The binder covered a largely helical surface of ArsR, a regulatory protein from Spirochaetota, where nonpolar patches lay among charged side chains. It was a minibinder of 75 residues in three helices.

Target sequence: MTEEERKRCELRAHMFKALAHPLRIYMLEKLKERPRCVCEMAKELGVDKSIVSKYLTQLKNAGIIEDKKRGTLVEYHLAASCVLELASCAESSVLEVRKKRLMI

Starting binder: SAELKKIAPIALILAIEFLKIYLNMMDSPKLDKVRKEYDKLSKEADDAIMNNASKKELDKYNDEFDKLWDKALKQ

Co-folded model of the target and the binder:
């Protein structure tokens, strides 16, 4: 594996990791509805602003969301909506695994 | 919330499957300790999913996988 191929795989892995948490998926569902700031998201989730800010940074660094300044406020927007289709595909896999096991 | 109850097992499956892909693609012996931790944790998490574990238990595994992902990406 070349160094360029390794760096590309690591960048993609950051994207996959960013998706693989229930709070981050829920945050993406909220951003699909409309853009939100950190304070608003923290209120909706019932989670500390520091945790929300950390997760928003992870999602932004992965290229999944983007930020836009609105005066002194930073507003977050969903940029790669296809990631939610990926989550739906994973859900279908769980249902197939459970269905297969119940037939035993 | 009811939505988080539905999302928790989906997120855990994503964590398990995506980390498996990453560890199989990367041919670094630096990841051998992470691969060993992955093997143990993924078996436990798969059993929890199969047995319809509570959201609290699935949240525990999701957080443990989040940490394991961090270890993998820091190598």
């Amino acid at each position: 594996m070349t160094e360029e191929e390794r760096k590309r795989c690591e960048l993609r892995a950051h994207m996959f990791k960013a998706l693989a948490h229930p709070l981050r998926i829920y945050m993406l569902e909220k951003l699909k509805e409309r853009p939100r700031c950190v304070c608003e998201m923290a209120k909706e989730l019932g989670v500390d602003k520091s945790i929300v800010s950390k997760y928003l940074t992870q999602l932004k660094n992965a290229g999944i969301i983007e930020d836009k300044k609105r005066g002194t406020l930073v507003e977050y927007h969903l940029a790669a909506s296809c990631v939610l289709e990926l989550a739906s595909c994973a859900e279908s896999s769980v249902l197939e695994v459970r269905k297969k096991r119940l037939m035993i | 919330s009811a939505e988080l109850k539905k999302i928790a097992p989906i997120a855990l499956i994503l964590a398990i499957e995506f980390l498996k892909i990453y560890l199989n693609m990367m041919d670094s012996p630096k990841l051998d300790k992470v691969r060993k931790e992955y093997d143990k944790l993924s078996k436990e998490a798969d059993d929890a999913i199969m047995n319809n574990a509570s959201k609290k238990e699935l949240d525990k595994y999701n957080d443990e996988f989040d940490k394991l992902w961090d270890k993998a990406l820091k190598q």

Binder helix 1 ran across target Y26, P22, A20, A90 and F16. Helix 2 reached target R101, and helix 3 faced target K17 and H21. Nothing was assayed: all structures and effects on binding were model predictions. Each step applied replacements to the baseline, the best design so far.

## Step 1: S1I, D66Y

Variant S1I/D66Y was annotated as strongly affinity-lowering in the prediction. Binder S1 had only grazed target Y26, whereas binder D66 had formed salt bridges with target K17 and R24 and rested against H21. The variant could not be placed reliably. Losing the negative charge was the likelier cause, though neither replacement was tested alone.

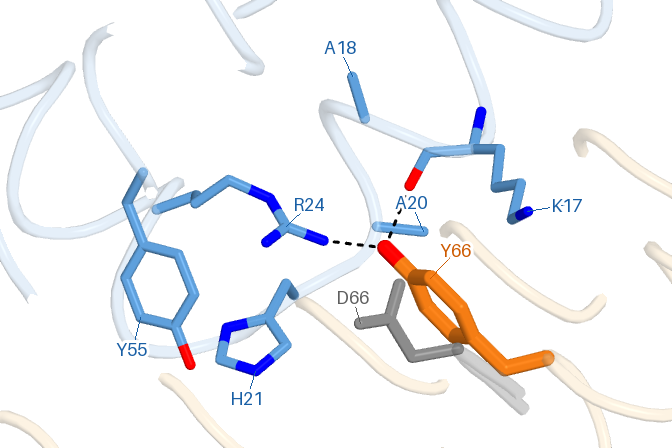
D66Y is shown near target K17, H21 and R24, with the old side chain gray, the new one orange and target residues blue. The close-ups each come from a single predicted structure, whose polar contacts are dashed; a bond that most other predictions lack is treated as absent in the text.

## Step 2: S1L, N62M, D70Y

With S1L, N62M and D70Y made, predicted recognition of the target deteriorated sharply. Binder N62 had touched target P22, and binder D70 had paired with target K17. No dependable complex emerged, perhaps because tyrosine had again displaced an acid facing that lysine.

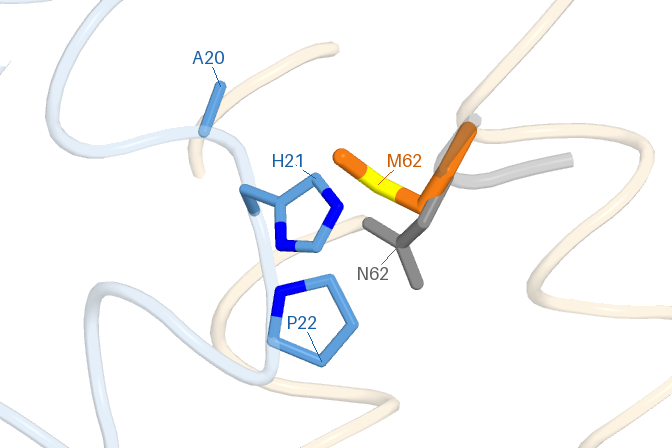
N62M is shown beside target A20, H21 and P22.

## Step 3: E3G, A11G, M50R

When it came to E3G, A11G and M50R, modelled binding got much worse. The original residues had contacted target Y26, H21/P22 and R101, respectively; their successors' positions were uncertain. Two flexible glycines may have loosened helix 1, and arginine may have repelled target R101.

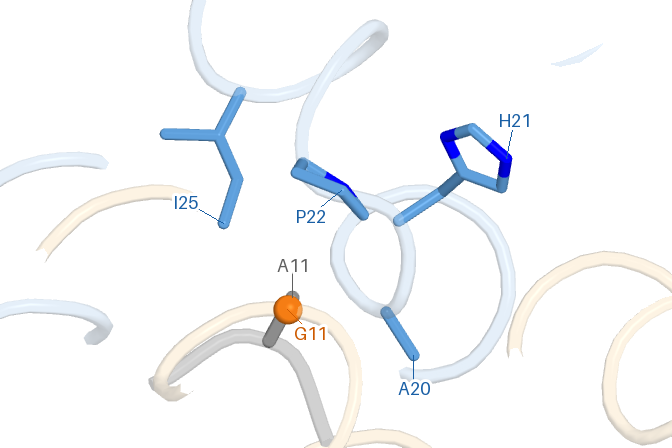
A11G is shown with target H21, P22 and I25.

## Step 4: I13V, Y22I

Computed against the baseline, I13V/Y22I was strongly negative for binding. Binder V13 still met target V94. Binder I22 kept target A13 but traded E10 for F16. Binder M26 also lost target M1 and R6, suggesting that the long aromatic tyrosine had helped seat this end of helix 1.

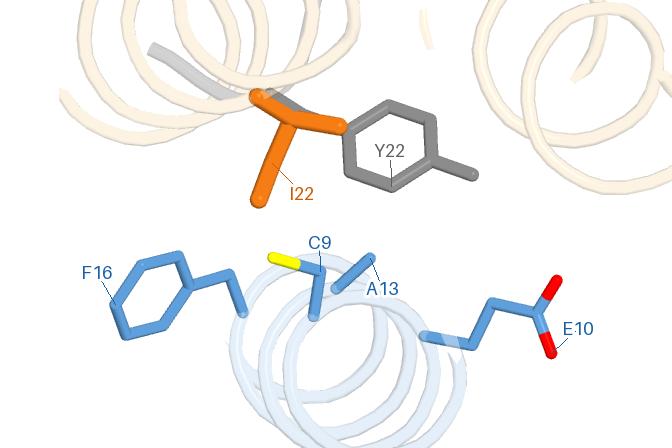
Y22I is shown among target C9, E10, A13 and F16.

## Step 5: D46E, I49L, D63N

By the model's reckoning, D46E/I49L/D63N bound about as well as the baseline. The longer binder E46 reached target R98 and R101 through new salt bridges, and binder N63 preserved the hydrogen bond to target H21. Binder M50 lost target R101, possibly offsetting the gain. The variant was not kept.

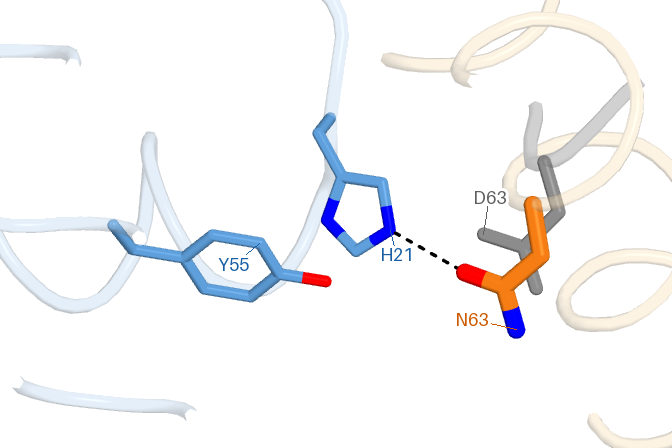
D63N is shown near target H21 and Y55.

## Step 6: A11I, Y22H, M25L

The A11I/Y22H/M25L variant's predicted binding fell far below the baseline's. Its placement was unresolved. Binder A11 had sat against target H21 and P22, where branched isoleucine plausibly lacked room. The other replacements altered residues that had covered target C9, E10 and A13.

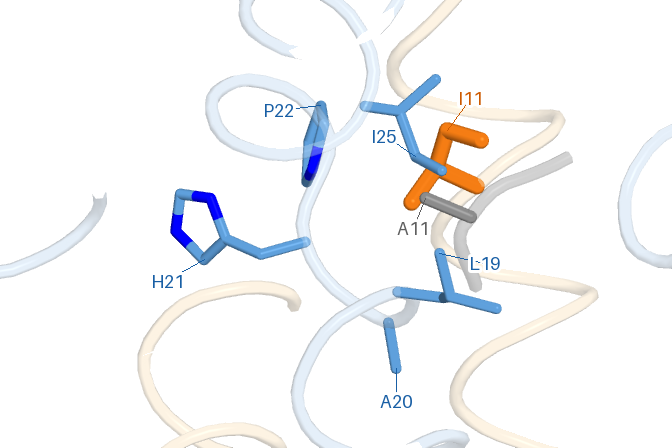
A11I is shown beside target A20, H21 and P22.

## Step 7: A15Q, Y22L, L73F

The model marked A15Q/Y22L/L73F as strongly affinity-lowering. Binder A15 had skimmed target A20, and binder L73 had lain on target A13, H14 and K17. Larger residues may have crowded these sites while binder position 22 lost its ring, but no trustworthy structure was available to check.

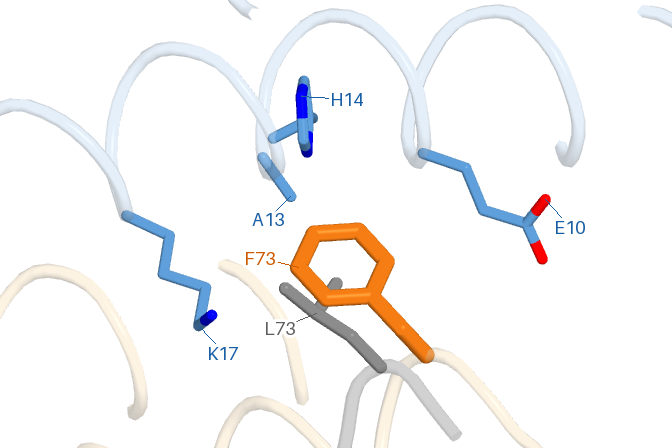
L73F is shown with target A13, H14 and K17.

## Step 8: M25W, M50Q

With M25W and M50Q made, expected recognition continued essentially unaltered. The broad tryptophan added target R12 and F16 to the C9 contact, while glutamine gave up packing against target R101. Binder E17 gained a salt bridge to target R98. The extra contacts brought no clear benefit, and the baseline stayed.

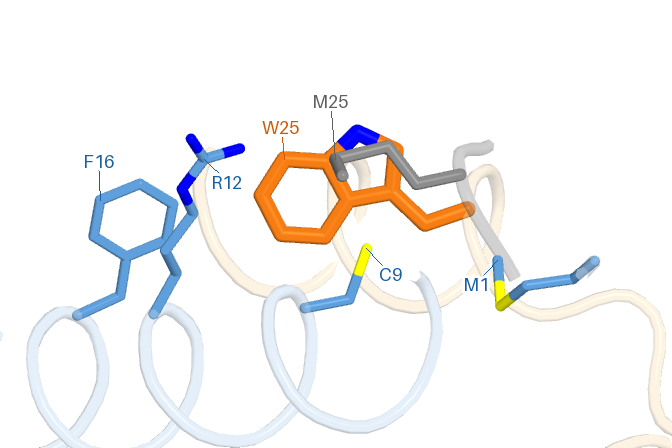
M25W is shown near target C9, R12 and F16.

## Step 9: I10T, A11G, N52G

As for I10T, A11G and N52G, computed binding got much worse. Binder I10 had leaned on target E91, and binder N52 had hydrogen-bonded to target R98. The model found no convincing arrangement. A11G recurred from step 3, hinting that alanine's methyl group mattered beside target H21 and P22.

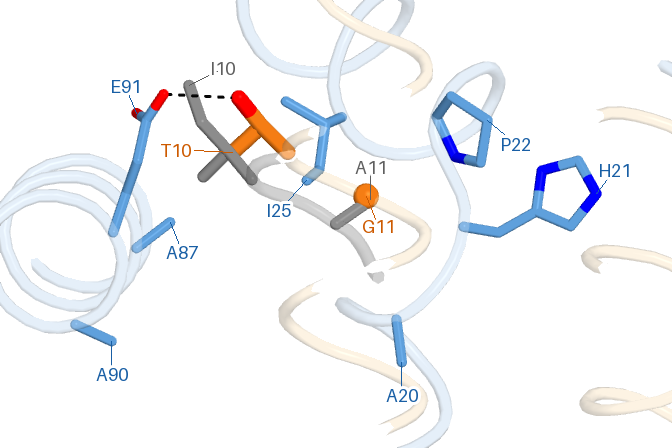
A11G and I10T are shown with target H21, P22 and E91.

## Step 10: P9A, L14W, D66K

Relative to the baseline, P9A/L14W/D66K was computed as strongly negative for binding. No reliable binding mode remained. Tryptophan may have overfilled the space binder L14 occupied against target A20 and A90, and lysine put a positive charge where target K17 and R24 had met an acid.

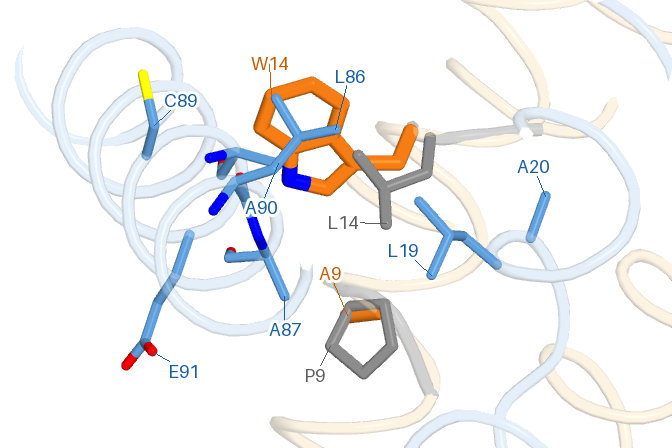
L14W and P9A are shown laid onto the earlier design's pose, near target A20, L86 and A90.

## Step 11: A8L, I10F, N52P

The model reckoned A8L/I10F/N52P a weaker binder than the baseline. Binder L8 settled on target P22 and binder F10 added target A87, but proline removed the hydrogen bond to target R98. Binder L4, L14 and M50 lost target Y26, A90 and R101, respectively, so the added bulk may have displaced existing packing.

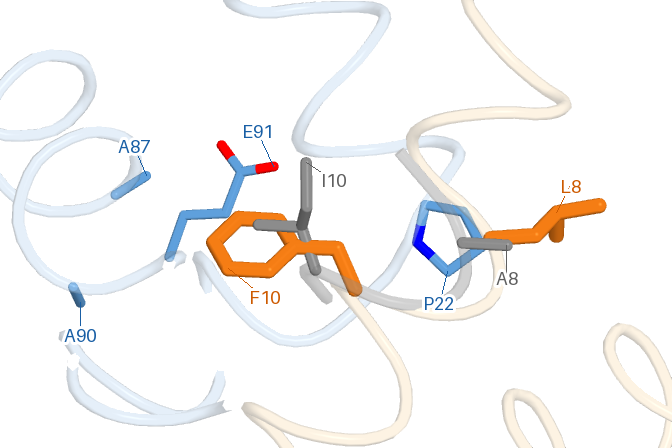
I10F and A8L are shown beside target P22, A87 and E91.

## Step 12: D66L, D70E, L73A

In predicted binding, D66L/D70E/L73A badly underperformed the baseline. All three original residues had contacted target K17. Leucine removed a charge, glutamate lengthened an acid and alanine cut away nonpolar surface. Together they probably undid this patch, although the resulting geometry was uncertain.

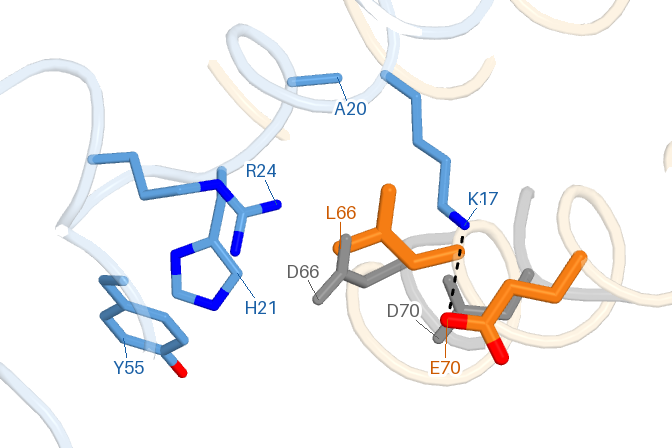
D66L and D70E are shown with target K17, H21 and R24.

## Step 13: I13L, M50E

Variant I13L/M50E was annotated by the model as roughly affinity-preserving. Binder L13 retained target V94 and added R98, whereas binder E50 hardly reached target R101 despite their opposite charges. Leucine appeared an adequate nonpolar substitute, but neither replacement was carried forward.

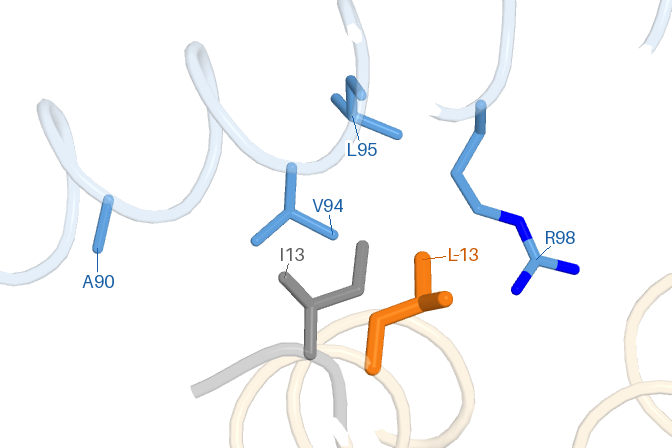
I13L is shown near target V94 and R98.

## Step 14: F18I, L73G

Once F18I and L73G were made, predicted recognition deteriorated severely. Binder F18 had rested on target F16 and L86, and the variant could not be positioned with confidence. Glycine removed the side chain covering target A13, H14 and K17 and may have frayed helix 3; the share due to F18I was unknown.

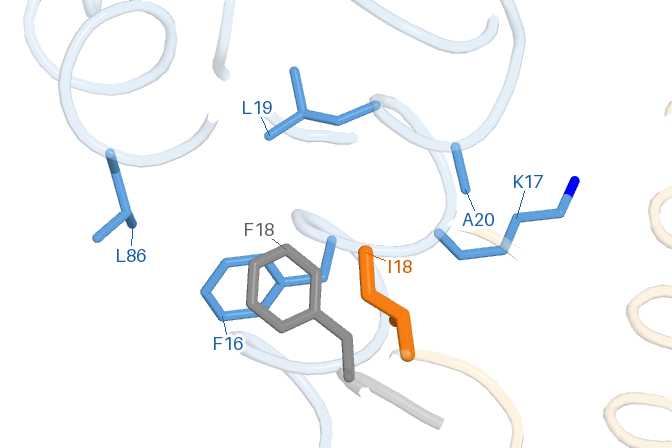
F18I is shown among target F16, L19 and L86.

## Step 15: L4A, A8R, N62A

For L4A, A8R and N62A, modelled binding got far worse. Binder R8 and A62 both touched target P22, but binder A4 lost leucine's hold on target P22, L23 and Y26. The salt bridge from binder D66 to target K17 also disappeared. Either loss could have contributed.

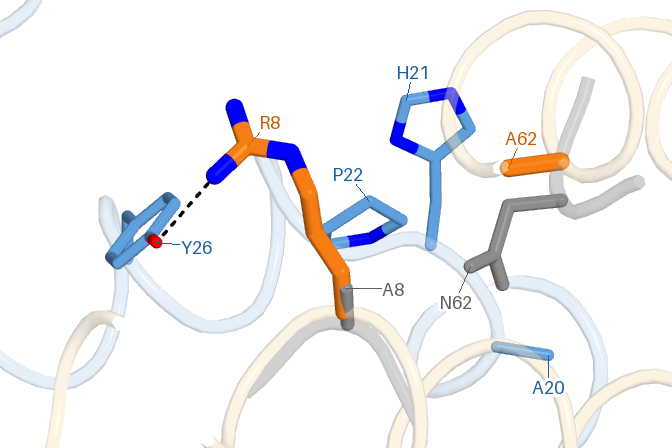
N62A and A8R are shown beside target H21, P22 and Y26.

## Step 16: E3R, F18T, M50Y

Computed against the baseline, E3R/F18T/M50Y was positive for binding. Binder R3 kept target Y26 and gained a salt bridge to target E29, which glutamate could not offer. Binder T18 retained target F16 but lost L86, and binder Y50 lay against target R101. The charge reversal was a plausible contributor, though not isolated. All three replacements entered the baseline.

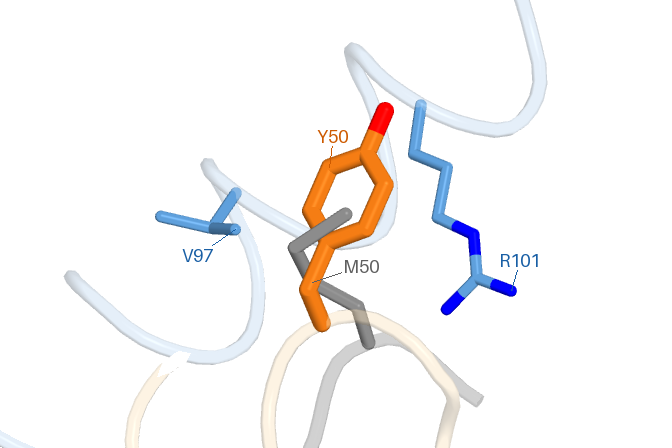
M50Y is shown with target V97 and R101.

## Step 17: D63H, W69Q

By the model's reckoning, D63H/W69Q was a stronger binder than the updated baseline. Binder H63 lost the hydrogen bond to target H21, and binder Q69 kept target K17 while releasing A13 and F16. Binder D66 lost target H21 and R24. Meanwhile, binder N62 gained a hydrogen bond to the backbone of target A20, and binder L4 packed against target P22. Helix 3 may have settled differently, but the contacts did not clearly explain the gain. Both replacements were carried forward.

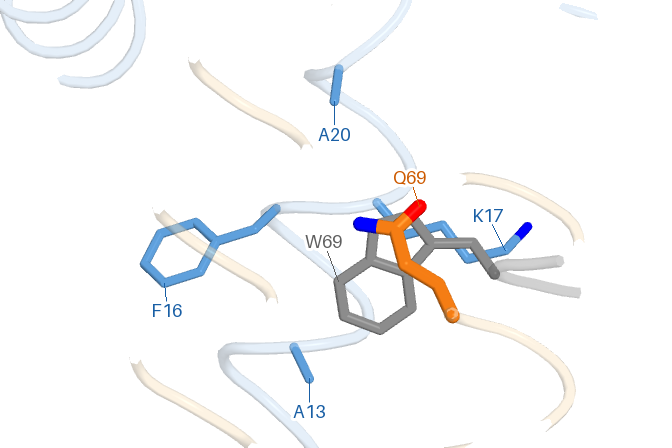
W69Q is shown near target A13, F16 and K17.

## Step 18: K6R, I7A, D70E

The K6R/I7A/D70E variant's predicted binding fell far short of the baseline's, with no credible placement. Binder K6 had only brushed target E91, but binder I7 had spanned target P22, I25 and Y26, probably too much surface for alanine. D70E may also have disturbed the pairing with target K17.

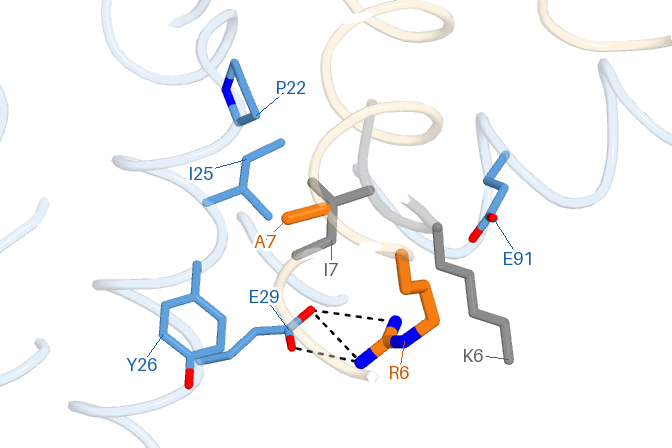
I7A and K6R are shown with target P22, I25, Y26 and E91.

## Final design

The best design came from step 17. It carried E3R, F18T, M50Y, D63H and W69Q, had a confidently modelled interface, and was predicted to bind better than the start.

Final binder: SARLKKIAPIALILAIETLKIYLNMMDSPKLDKVRKEYDKLSKEADDAIYNNASKKELDKYNHEFDKLQDKALKQ

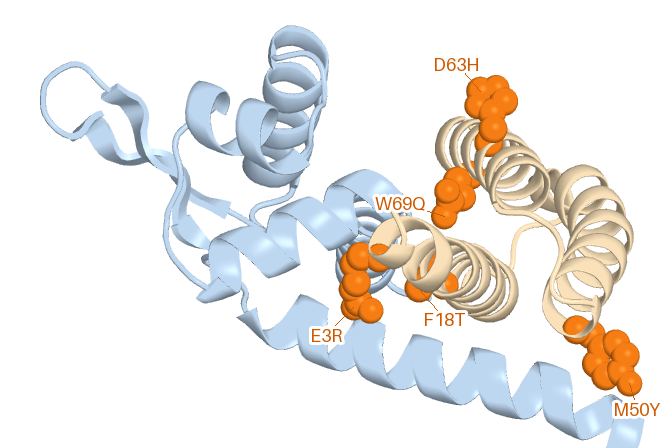
The final complex is shown with the target pale blue, the binder pale orange and the side chains changed from the start as orange spheres.

Because replacements always came in groups, preferences at single positions remained inferences. The predictions favored a nonpolar face on binder helix 1: L4 and I7 over target P22 and Y26, I10 and L14 around target A87 and A90, and isoleucine or leucine at position 13 against target V94. They also favored small binder A11 beside target H21 and P22, and aromatic binder Y22 over target E10 and A13.

Around that face, they favored binder R3 opposite target E29, binder Y50 against target V97 and R101, and hydrogen bonds from binder N52 and N62 to target R98 and A20. On binder helix 3, the acids D66 and D70 paired with target K17, while binder L73 covered target H14. Large aromatics appeared dispensable at binder positions 18 and 69.

The predictions argued against glycine in the contacting helices, trimming binder L4 or I7, and enlarging binder L14. Every variant that replaced binder A11, Y22, D66, D70 or L73 fared far worse, making those the residues to preserve first.